# Nanobody variants against a Mesorhizobium DUF6894 protein

The target is a DUF6894 domain-containing protein from Mesorhizobium.

Target sequence: MPVFFFDIQDGKTRSPDTEGTEYLGIAEAQADAIRMLVAIAQDEWHDGVKSALAVQVYDDKHRPVVAAKIDCAVTVYDGPLRAN

Starting nanobody (VHH, numbered sequentially along the chain): EVQLLESGGGEVQPGGSLRLSCAASGFSFRIRAVSWYRQAPGKQREWVSTIDFAGTTYYAESVKGRFTISRDNAKNTLYLQMSSLRAEDTAVYYCAKIKQGVRPSVYSGSGKFHWGQGTLVTVKP

Backbone model:
Amino acid sequence: MPVFFFDIQDGKTRSPDTEGTEYLGIAEAQADAIRMLVAIAQDEWHDGVKSALAVQVYDDKHRPVVAAKIDCAVTVYDGPLRAN
Amino acid sequence: EVQLLESGGGEVQPGGSLRLSCAASGFSFRIRAVSWYRQAPGKQREWVSTIDFAGTTYYAESVKGRFTISRDNAKNTLYLQMSSLRAEDTAVYYCAKIKQGVRPSVYSGSGKFHWGQGTLVTVKP
């Protein structure tokens, strides 16, 4: 089964995956990449958005095969959202 | 390079409680499912519990309601809180990591796992 590696970028911090994981194929690895981003955001953004999260997925020949990111942007409007 | 080090085993009376820990290193713990297995003398190693990277937990029927798996991703540590212990829970308990980032299934333990050295839990008769 093909092996994929998940390098997580959390703001300025990079967490490389040195071991890898076997998957049926790239679609399954991509699904877990997305689940990883969501789970990390839930753990770290419970007090609000901190920084962008990204994952780069590599195959066993070190080729990038998937890139994914999760962003949250907040706009606080001045005016009608406050009591006049 | 992968290291899994179990601790917290010991002797306990029936109905007692223990908390096992597994210190993990050499892999990206945050993105891996991690499991507890156990092996009683003369028996095959059997699956006990799994927690995935998202915190979803799974239990063998024999331990449901008595054991609680948890993880601390900041400390790279896996836990097993055991309560209502019985004589049949006597075993060496192993922390395990599968090479597949996969949901728990029936695993044989052969060739597809990284294992710790184990911690002995003895429930006295």

All structures and effects described here are computed rather than measured, with each comparison resting on how a predictive model rates the interface.

## 1. R32K

In CDR1 of the starting nanobody, the first reference, R32 forms a salt bridge with target D17 and hydrogen bonds with T21 and the G20 backbone. The R32K candidate is a far better predicted binder and becomes the reference. Lysine keeps these contacts, while binder G101 gains a backbone hydrogen bond with target E22. The smaller charged group may let CDR3 settle against the target.

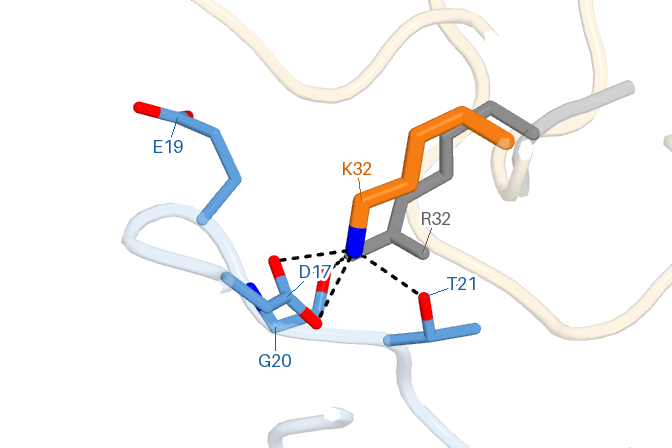
R32K beside target D17, E19, G20 and T21, with the old side chain gray, the new one orange and target residues blue. Dashes in these pictures mark polar contacts in a single prediction; some don't hold up in repeat predictions, and the text doesn't count them.

## 2. R30F

R30F replaces a CDR1 arginine that lies against target helix residues A39 and I40, hydrogen bonds to the A39 backbone and pairs with D43. The result is a far poorer predicted binder. It cannot be placed reliably on the target, probably because phenylalanine offers bulk without the charge or hydrogen bonding of arginine.

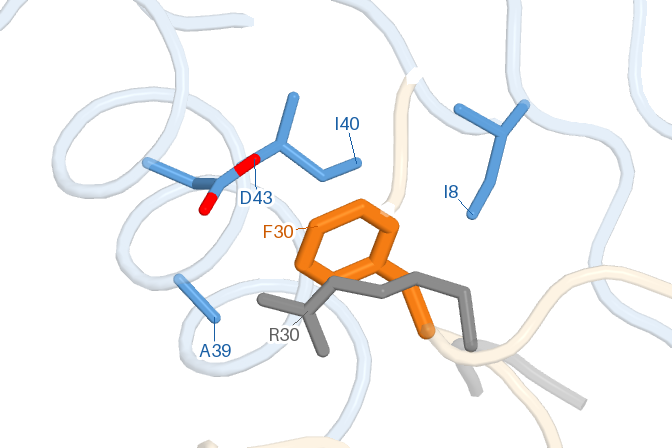
R30F with target I8, A39, I40 and D43.

## 3. S28L and K99A

S28 in CDR1 hydrogen bonds to the target P16 backbone, and K99 in CDR3 meets target E22 through both packing and a backbone hydrogen bond. Together, S28L and K99A give a better predicted binder, and both are carried forward. L28 rests on target S15, P16 and D17, and A99 keeps the backbone bond, although binder K97 loses its salt bridge with target E19. The leucine packing may explain the gain, but neither mutation is tested alone.

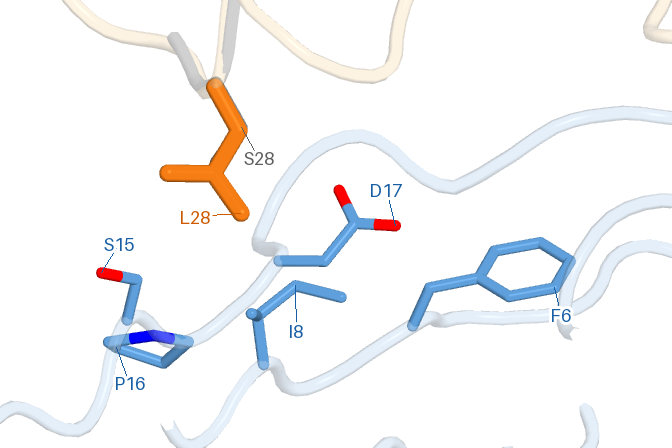
S28L with target F6, I8, S15, P16 and D17.

## 4. Q100K and K112A

Both mutations affect peripheral CDR3 residues: Q100 grazes target M1, T21 and E22, and K112 grazes target V3 and E22. Predicted binding is essentially unchanged, so the reference stays. K100 only brushes T21 and E22, and A112 makes no lasting contact, suggesting that neither side chain contributes much here.

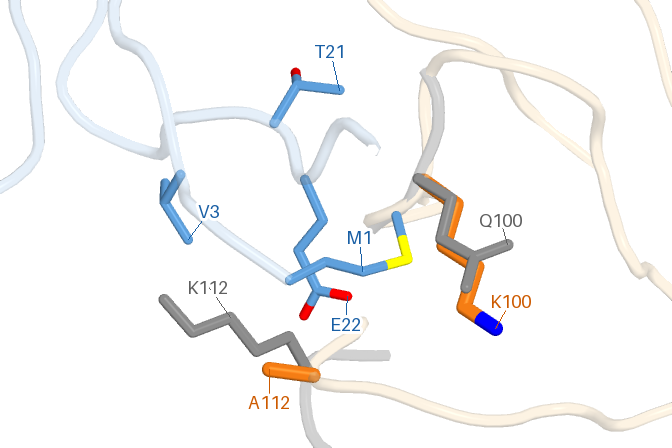
Q100K and K112A with target M1, V3, T21 and E22.

## 5. A99R

A99R returns a long, positive side chain to a binder position whose backbone hydrogen bonds to that of target E22. The candidate is a comparable predicted binder and is not adopted. R99 keeps the bond and adds packing on E22, so the backbone appears to matter more than the side chain.

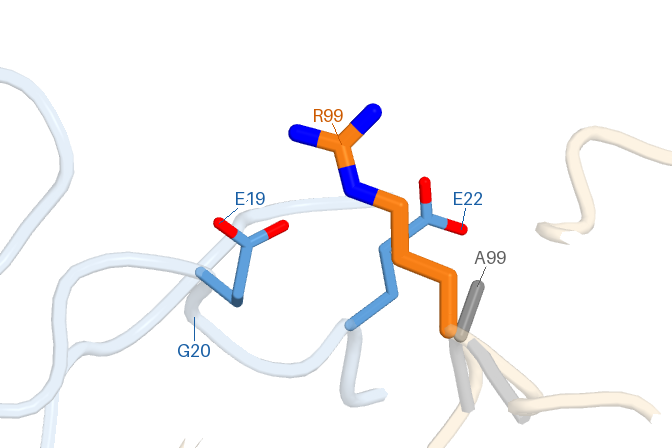
A99R with target E19, G20 and E22.

## 6. F53V and G101M

F53 in CDR2 covers target helix residues D32, R35 and M36, while G101 in CDR3 pairs with the target E22 backbone. With F53V and G101M, the nanobody is a much poorer predicted binder. No dependable complex emerges. Valine may be too small to cover the helix, though this candidate cannot separate the two mutations.

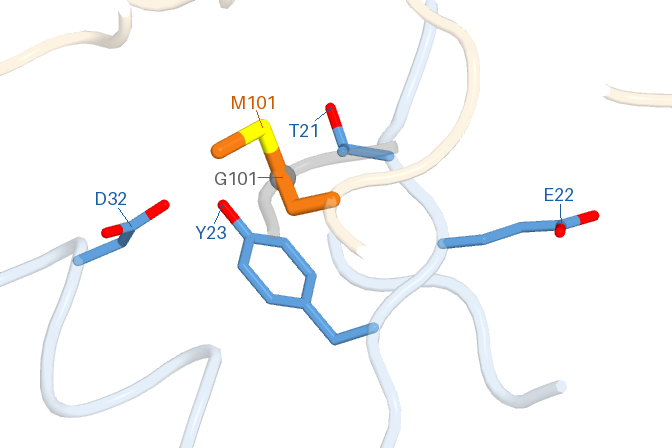
G101M with target T21, E22, Y23 and D32.

## 7. K32R, V102L and P104G

Binder K32 engages target D17, G20 and T21, whereas V102 and P104 in CDR3 have no persistent partner. Combining K32R, V102L and P104G yields a far poorer predicted binder. R32 bridges to target D17 and E19 but gives up the G20 bond, and binder A99 loses its backbone bond to target E22. These losses may outweigh several new contacts, including binder L102 on target M1 and binder R103 on target Y23.

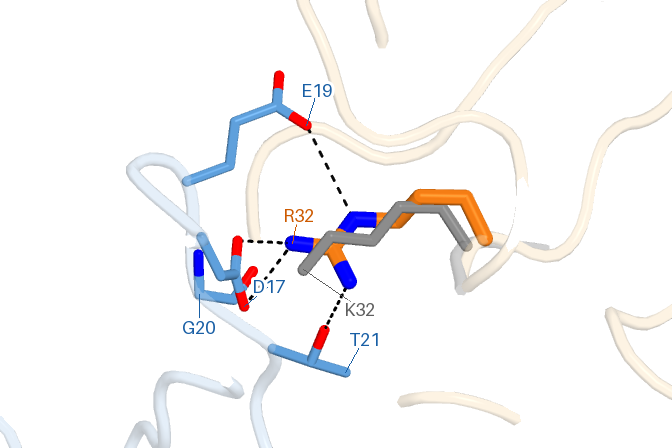
K32R with target D17, E19, G20 and T21.

## 8. F27P

F27P alters a CDR1 residue in only glancing contact with target E19. This candidate is a far poorer predicted binder. Its position on the target is uncertain, and so slight a contact does not explain the loss. Proline may distort CDR1, or the aromatic ring may be needed to support the loop.

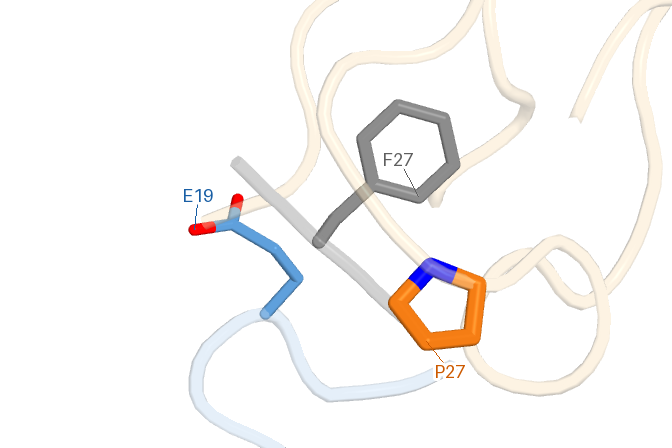
F27P near target E19, with the variant laid onto the reference pose.

## 9. R30N, K97Y and A99H

Binder R30 holds target A39, I40 and D43; in CDR3, K97 leans on target E19 and A99 bonds to the target E22 backbone. R30N, K97Y and A99H make a much poorer predicted binder, with no reliable placement. Asparagine is short and neutral, so loss of the D43 salt bridge is a plausible cause, although the CDR3 mutations may contribute.

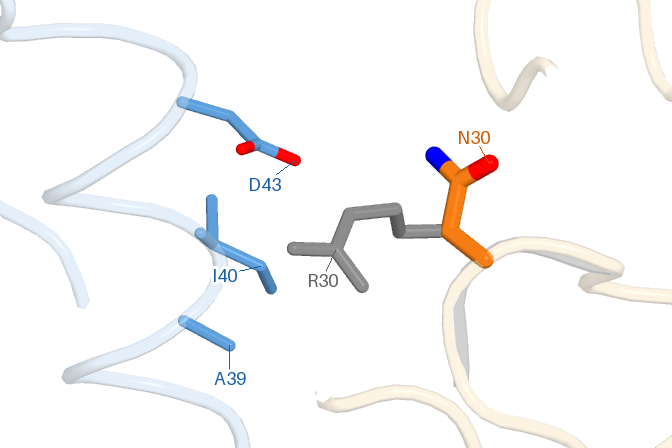
R30N near target A39, I40 and D43, with the variant laid onto the reference pose.

## 10. K32R and A99P

These mutations face the same target loop, where binder K32 contacts D17, G20 and T21 and binder A99 pairs with E22. The candidate is a far poorer predicted binder. Binder R32 and K97 both gain salt bridges with target E19, but the bonds from position 32 to G20 and from position 99 to E22 disappear. As in candidate 7, extra charge pairs seem not to compensate for lost hydrogen bonds to the target backbone.

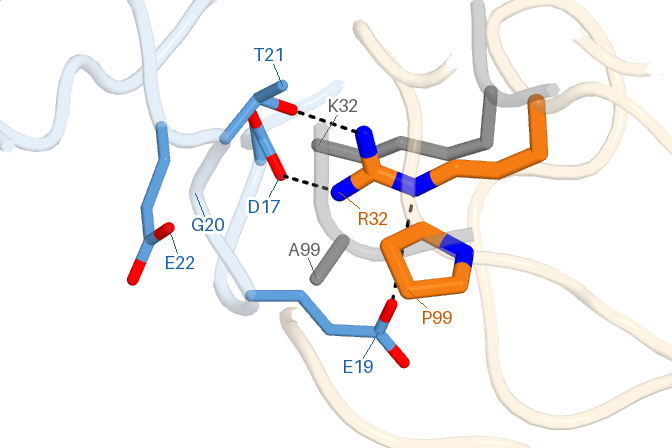
K32R and A99P with target D17, E19, G20, T21 and E22.

## 11. L28D, G101M and K112A

In the reference, L28 lies along target S15 to D17, G101 bonds to target E22, and K112 skims target V3 and E22. The triple mutant is a poorer predicted binder. D28 trades the leucine packing for a hydrogen bond to S15, while M101 keeps the backbone bond and contacts target T21 and Y23. Binder R30 shifts from target A39 and D43 to D10 and E44. The disturbed CDR1 contacts are a likely, though unisolated, cause.

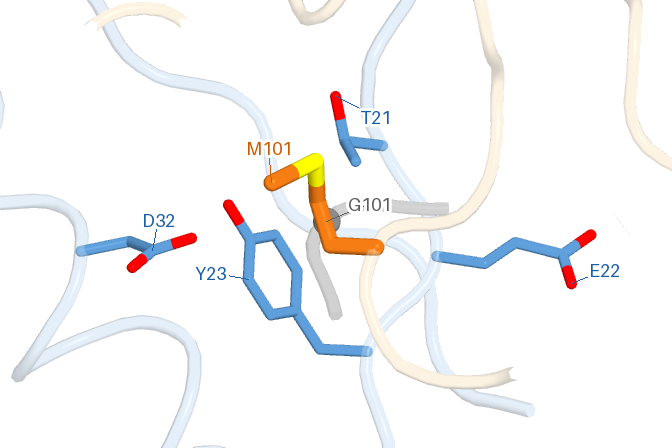
G101M with target T21, E22, Y23 and D32.

## 12. R30G and G101D

R30G removes the side chain facing target A39, I40 and D43, and G101D adds an acid where the binder pairs with the target E22 backbone. A far poorer predicted binder results, without a well-defined complex. Losing the arginine could suffice, and repulsion between D101 and E22 might add to the cost.

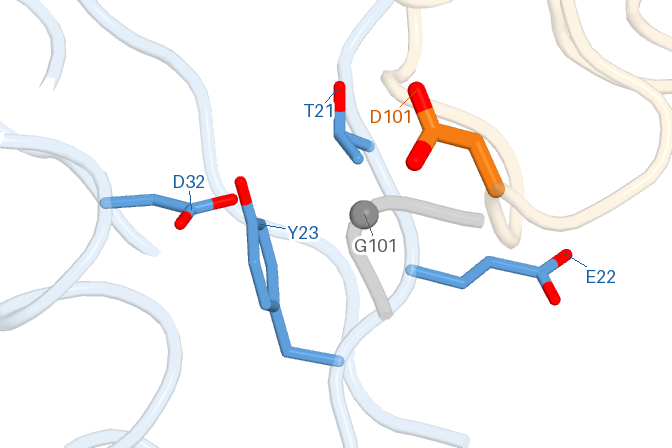
G101D near target T21, E22, Y23 and D32, with the variant laid onto the reference pose.

## 13. G26A, R30L and F53L

G26 in CDR1 lightly touches target T18 and E19, while binder R30 and F53 contact the helical target surface from D32 to D43. With all three mutated, the candidate is a much poorer predicted binder. The model finds no trustworthy arrangement. Leucine supplies neither a charge nor a flat ring, so both helix contacts may be weakened at once.

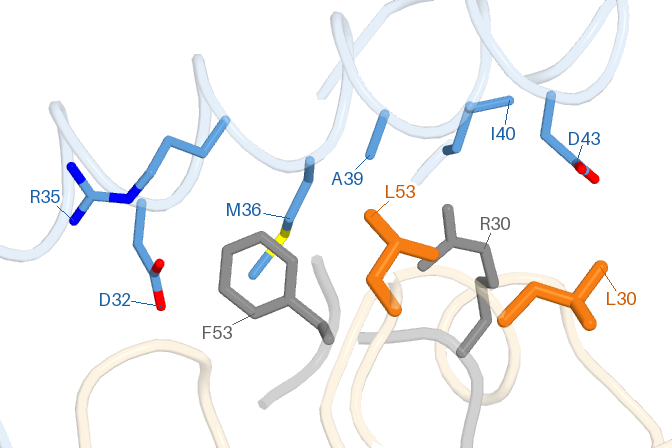
R30L and F53L with target D32, R35, M36, A39, I40 and D43.

## 14. Q100K, K112A and F113D

Q100K and K112A again replace residues at the fringe of target E22, now joined by F113D at a CDR3 position with no stable contact. This combination is a better predicted binder and becomes the reference. K100 packs against E22, A112 remains free, and binder K97 regains its salt bridge with target E19. Comparison with candidate 4 points to F113D, at least in this background. Its own contacts do not explain the gain, since D113 sits near the like-charged E19; it may instead help position the binder's lysines.

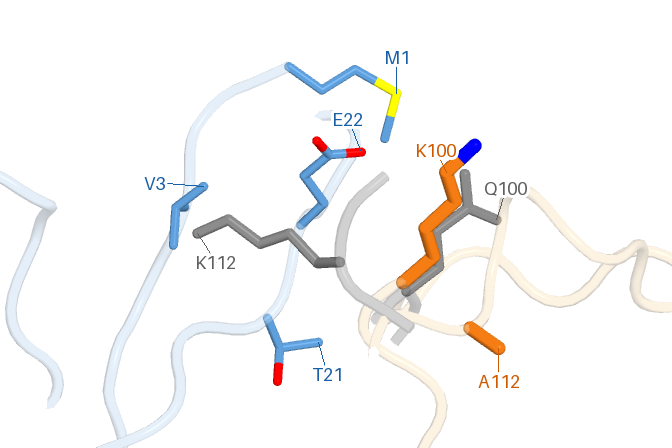
Q100K and K112A with target M1, V3, T21 and E22.

## 15. D52E, G101E and D113S

D52 in CDR2 forms a salt bridge with target R35, G101 bonds to the target E22 backbone, and D113 lies near target E19. Mutating all three gives a similar predicted binder, leaving the reference in place. E52 keeps the bridge, and E101 keeps the backbone bond while reaching target Y23, L24 and E28. S113 has no regular partner, and binder K100 leaves E22. Gains and losses may cancel, or each may be small.

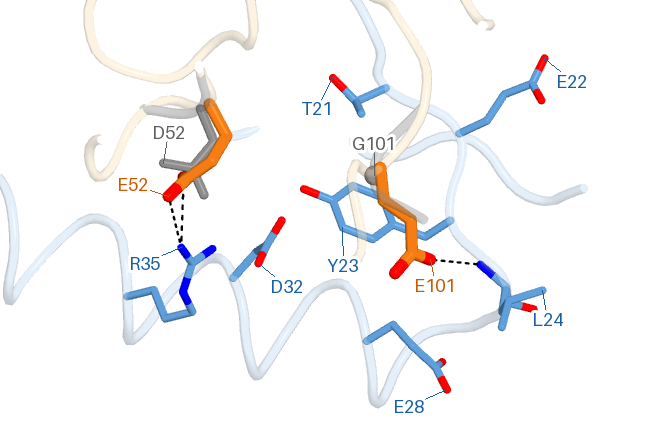
G101E and D52E with target T21, E22, Y23, L24, E28, D32 and R35.

## 16. A99P

A99P, this time alone, changes a binder residue whose only steady contact is its backbone hydrogen bond with target E22. The candidate is a far poorer predicted binder. That bond vanishes and CDR3 shifts, with K100 moving to target E19 and G101 bonding to target G20; binder K32 also loses a bond to the E19 backbone. Lysine, alanine and arginine all support the E22 pairing, so proline's missing amide hydrogen and rigid ring are the likely problem.

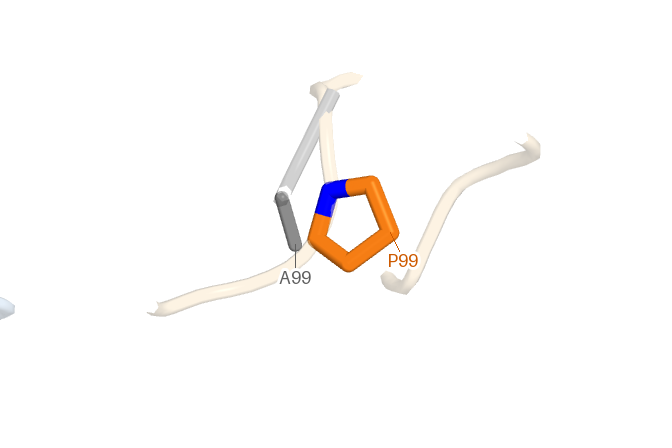
A99P, with the reference binder laid onto the new pose and no target residue near enough to draw.

## 17. F53L and G101E

Binder F53 sits on target D32, R35 and M36, and binder G101 pairs with target E22. F53L with G101E produces a much poorer predicted binder that cannot be positioned with confidence. Because G101E is tolerated in candidate 15, F53L is the likelier cause, suggesting that hydrophobicity alone does not replace the ring.

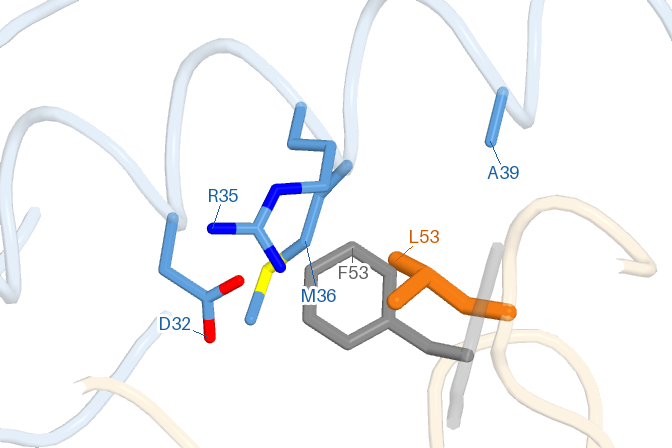
F53L with target D32, R35, M36 and A39.

## 18. F53R

F53R puts a flexible, positive side chain in place of the ring on target D32, R35 and M36. On its own, it makes the nanobody a far poorer predicted binder. No convincing pose is found. Arginine could in principle pair with D32, but it probably fits the patch badly and may be repelled by R35.

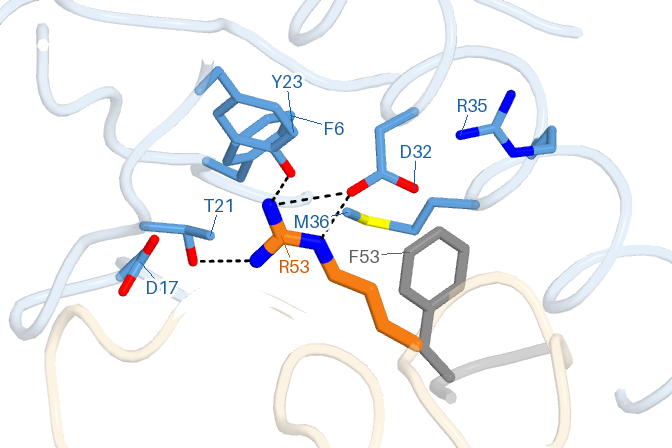
F53R with target F6, D17, T21, Y23, D32, R35 and M36.

## 19. R30S, I31Y and A99G

Binder R30 contacts target A39, I40 and D43, its neighbor I31 nestles among target I8, D17 and M36, and binder A99 bonds to target E22. R30S, I31Y and A99G together give a far poorer predicted binder with an uncertain pose. Serine cannot form the salt bridge, tyrosine may crowd the isoleucine's site, and glycine may loosen CDR3, but their shares are unresolved.

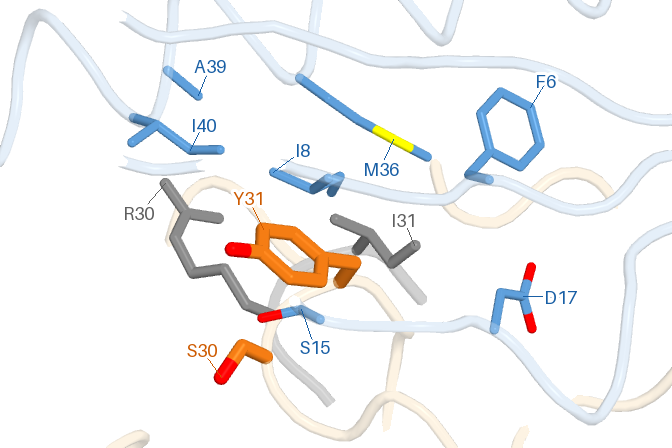
I31Y and R30S with target F6, I8, S15, D17, M36, A39 and I40.

## Final design and what the predictions favor

Candidate 14 is the best overall and a far better predicted binder than the start. It carries S28L, R32K, K99A, Q100K, K112A and F113D, and its interface is modelled with confidence.

Final sequence: EVQLLESGGGEVQPGGSLRLSCAASGFLFRIKAVSWYRQAPGKQREWVSTIDFAGTTYYAESVKGRFTISRDNAKNTLYLQMSSLRAEDTAVYYCAKIAKGVRPSVYSGSGADHWGQGTLVTVKP

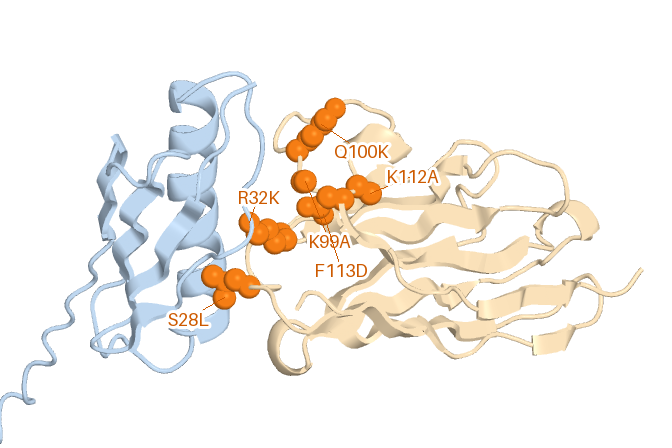
The final complex, with the target pale blue, the binder pale orange and side chains that differ from the start as orange spheres.

Against the target's helical surface, the predictions favor arginine at binder position 30 for A39, I40 and D43, and phenylalanine at 53 for D32, R35 and M36. Every candidate replacing either fares far worse. Binder I31 adds compact hydrophobic packing, and either acid at 52 can pair with target R35.

Along target S15 to E22, they favor lysine over arginine at binder position 32 and, less certainly, leucine at 28. Binder K97 pairs with target E19, while positions 99 and 101 need backbones able to hydrogen bond with target E22 and accept varied side chains. Aspartate is preferred to phenylalanine at binder 113 alongside K100 and A112, though its charge may not be essential.

The predictions argue against proline at binder 27 or 99, and against trading hydrogen bonds to the target backbone for additional salt bridges.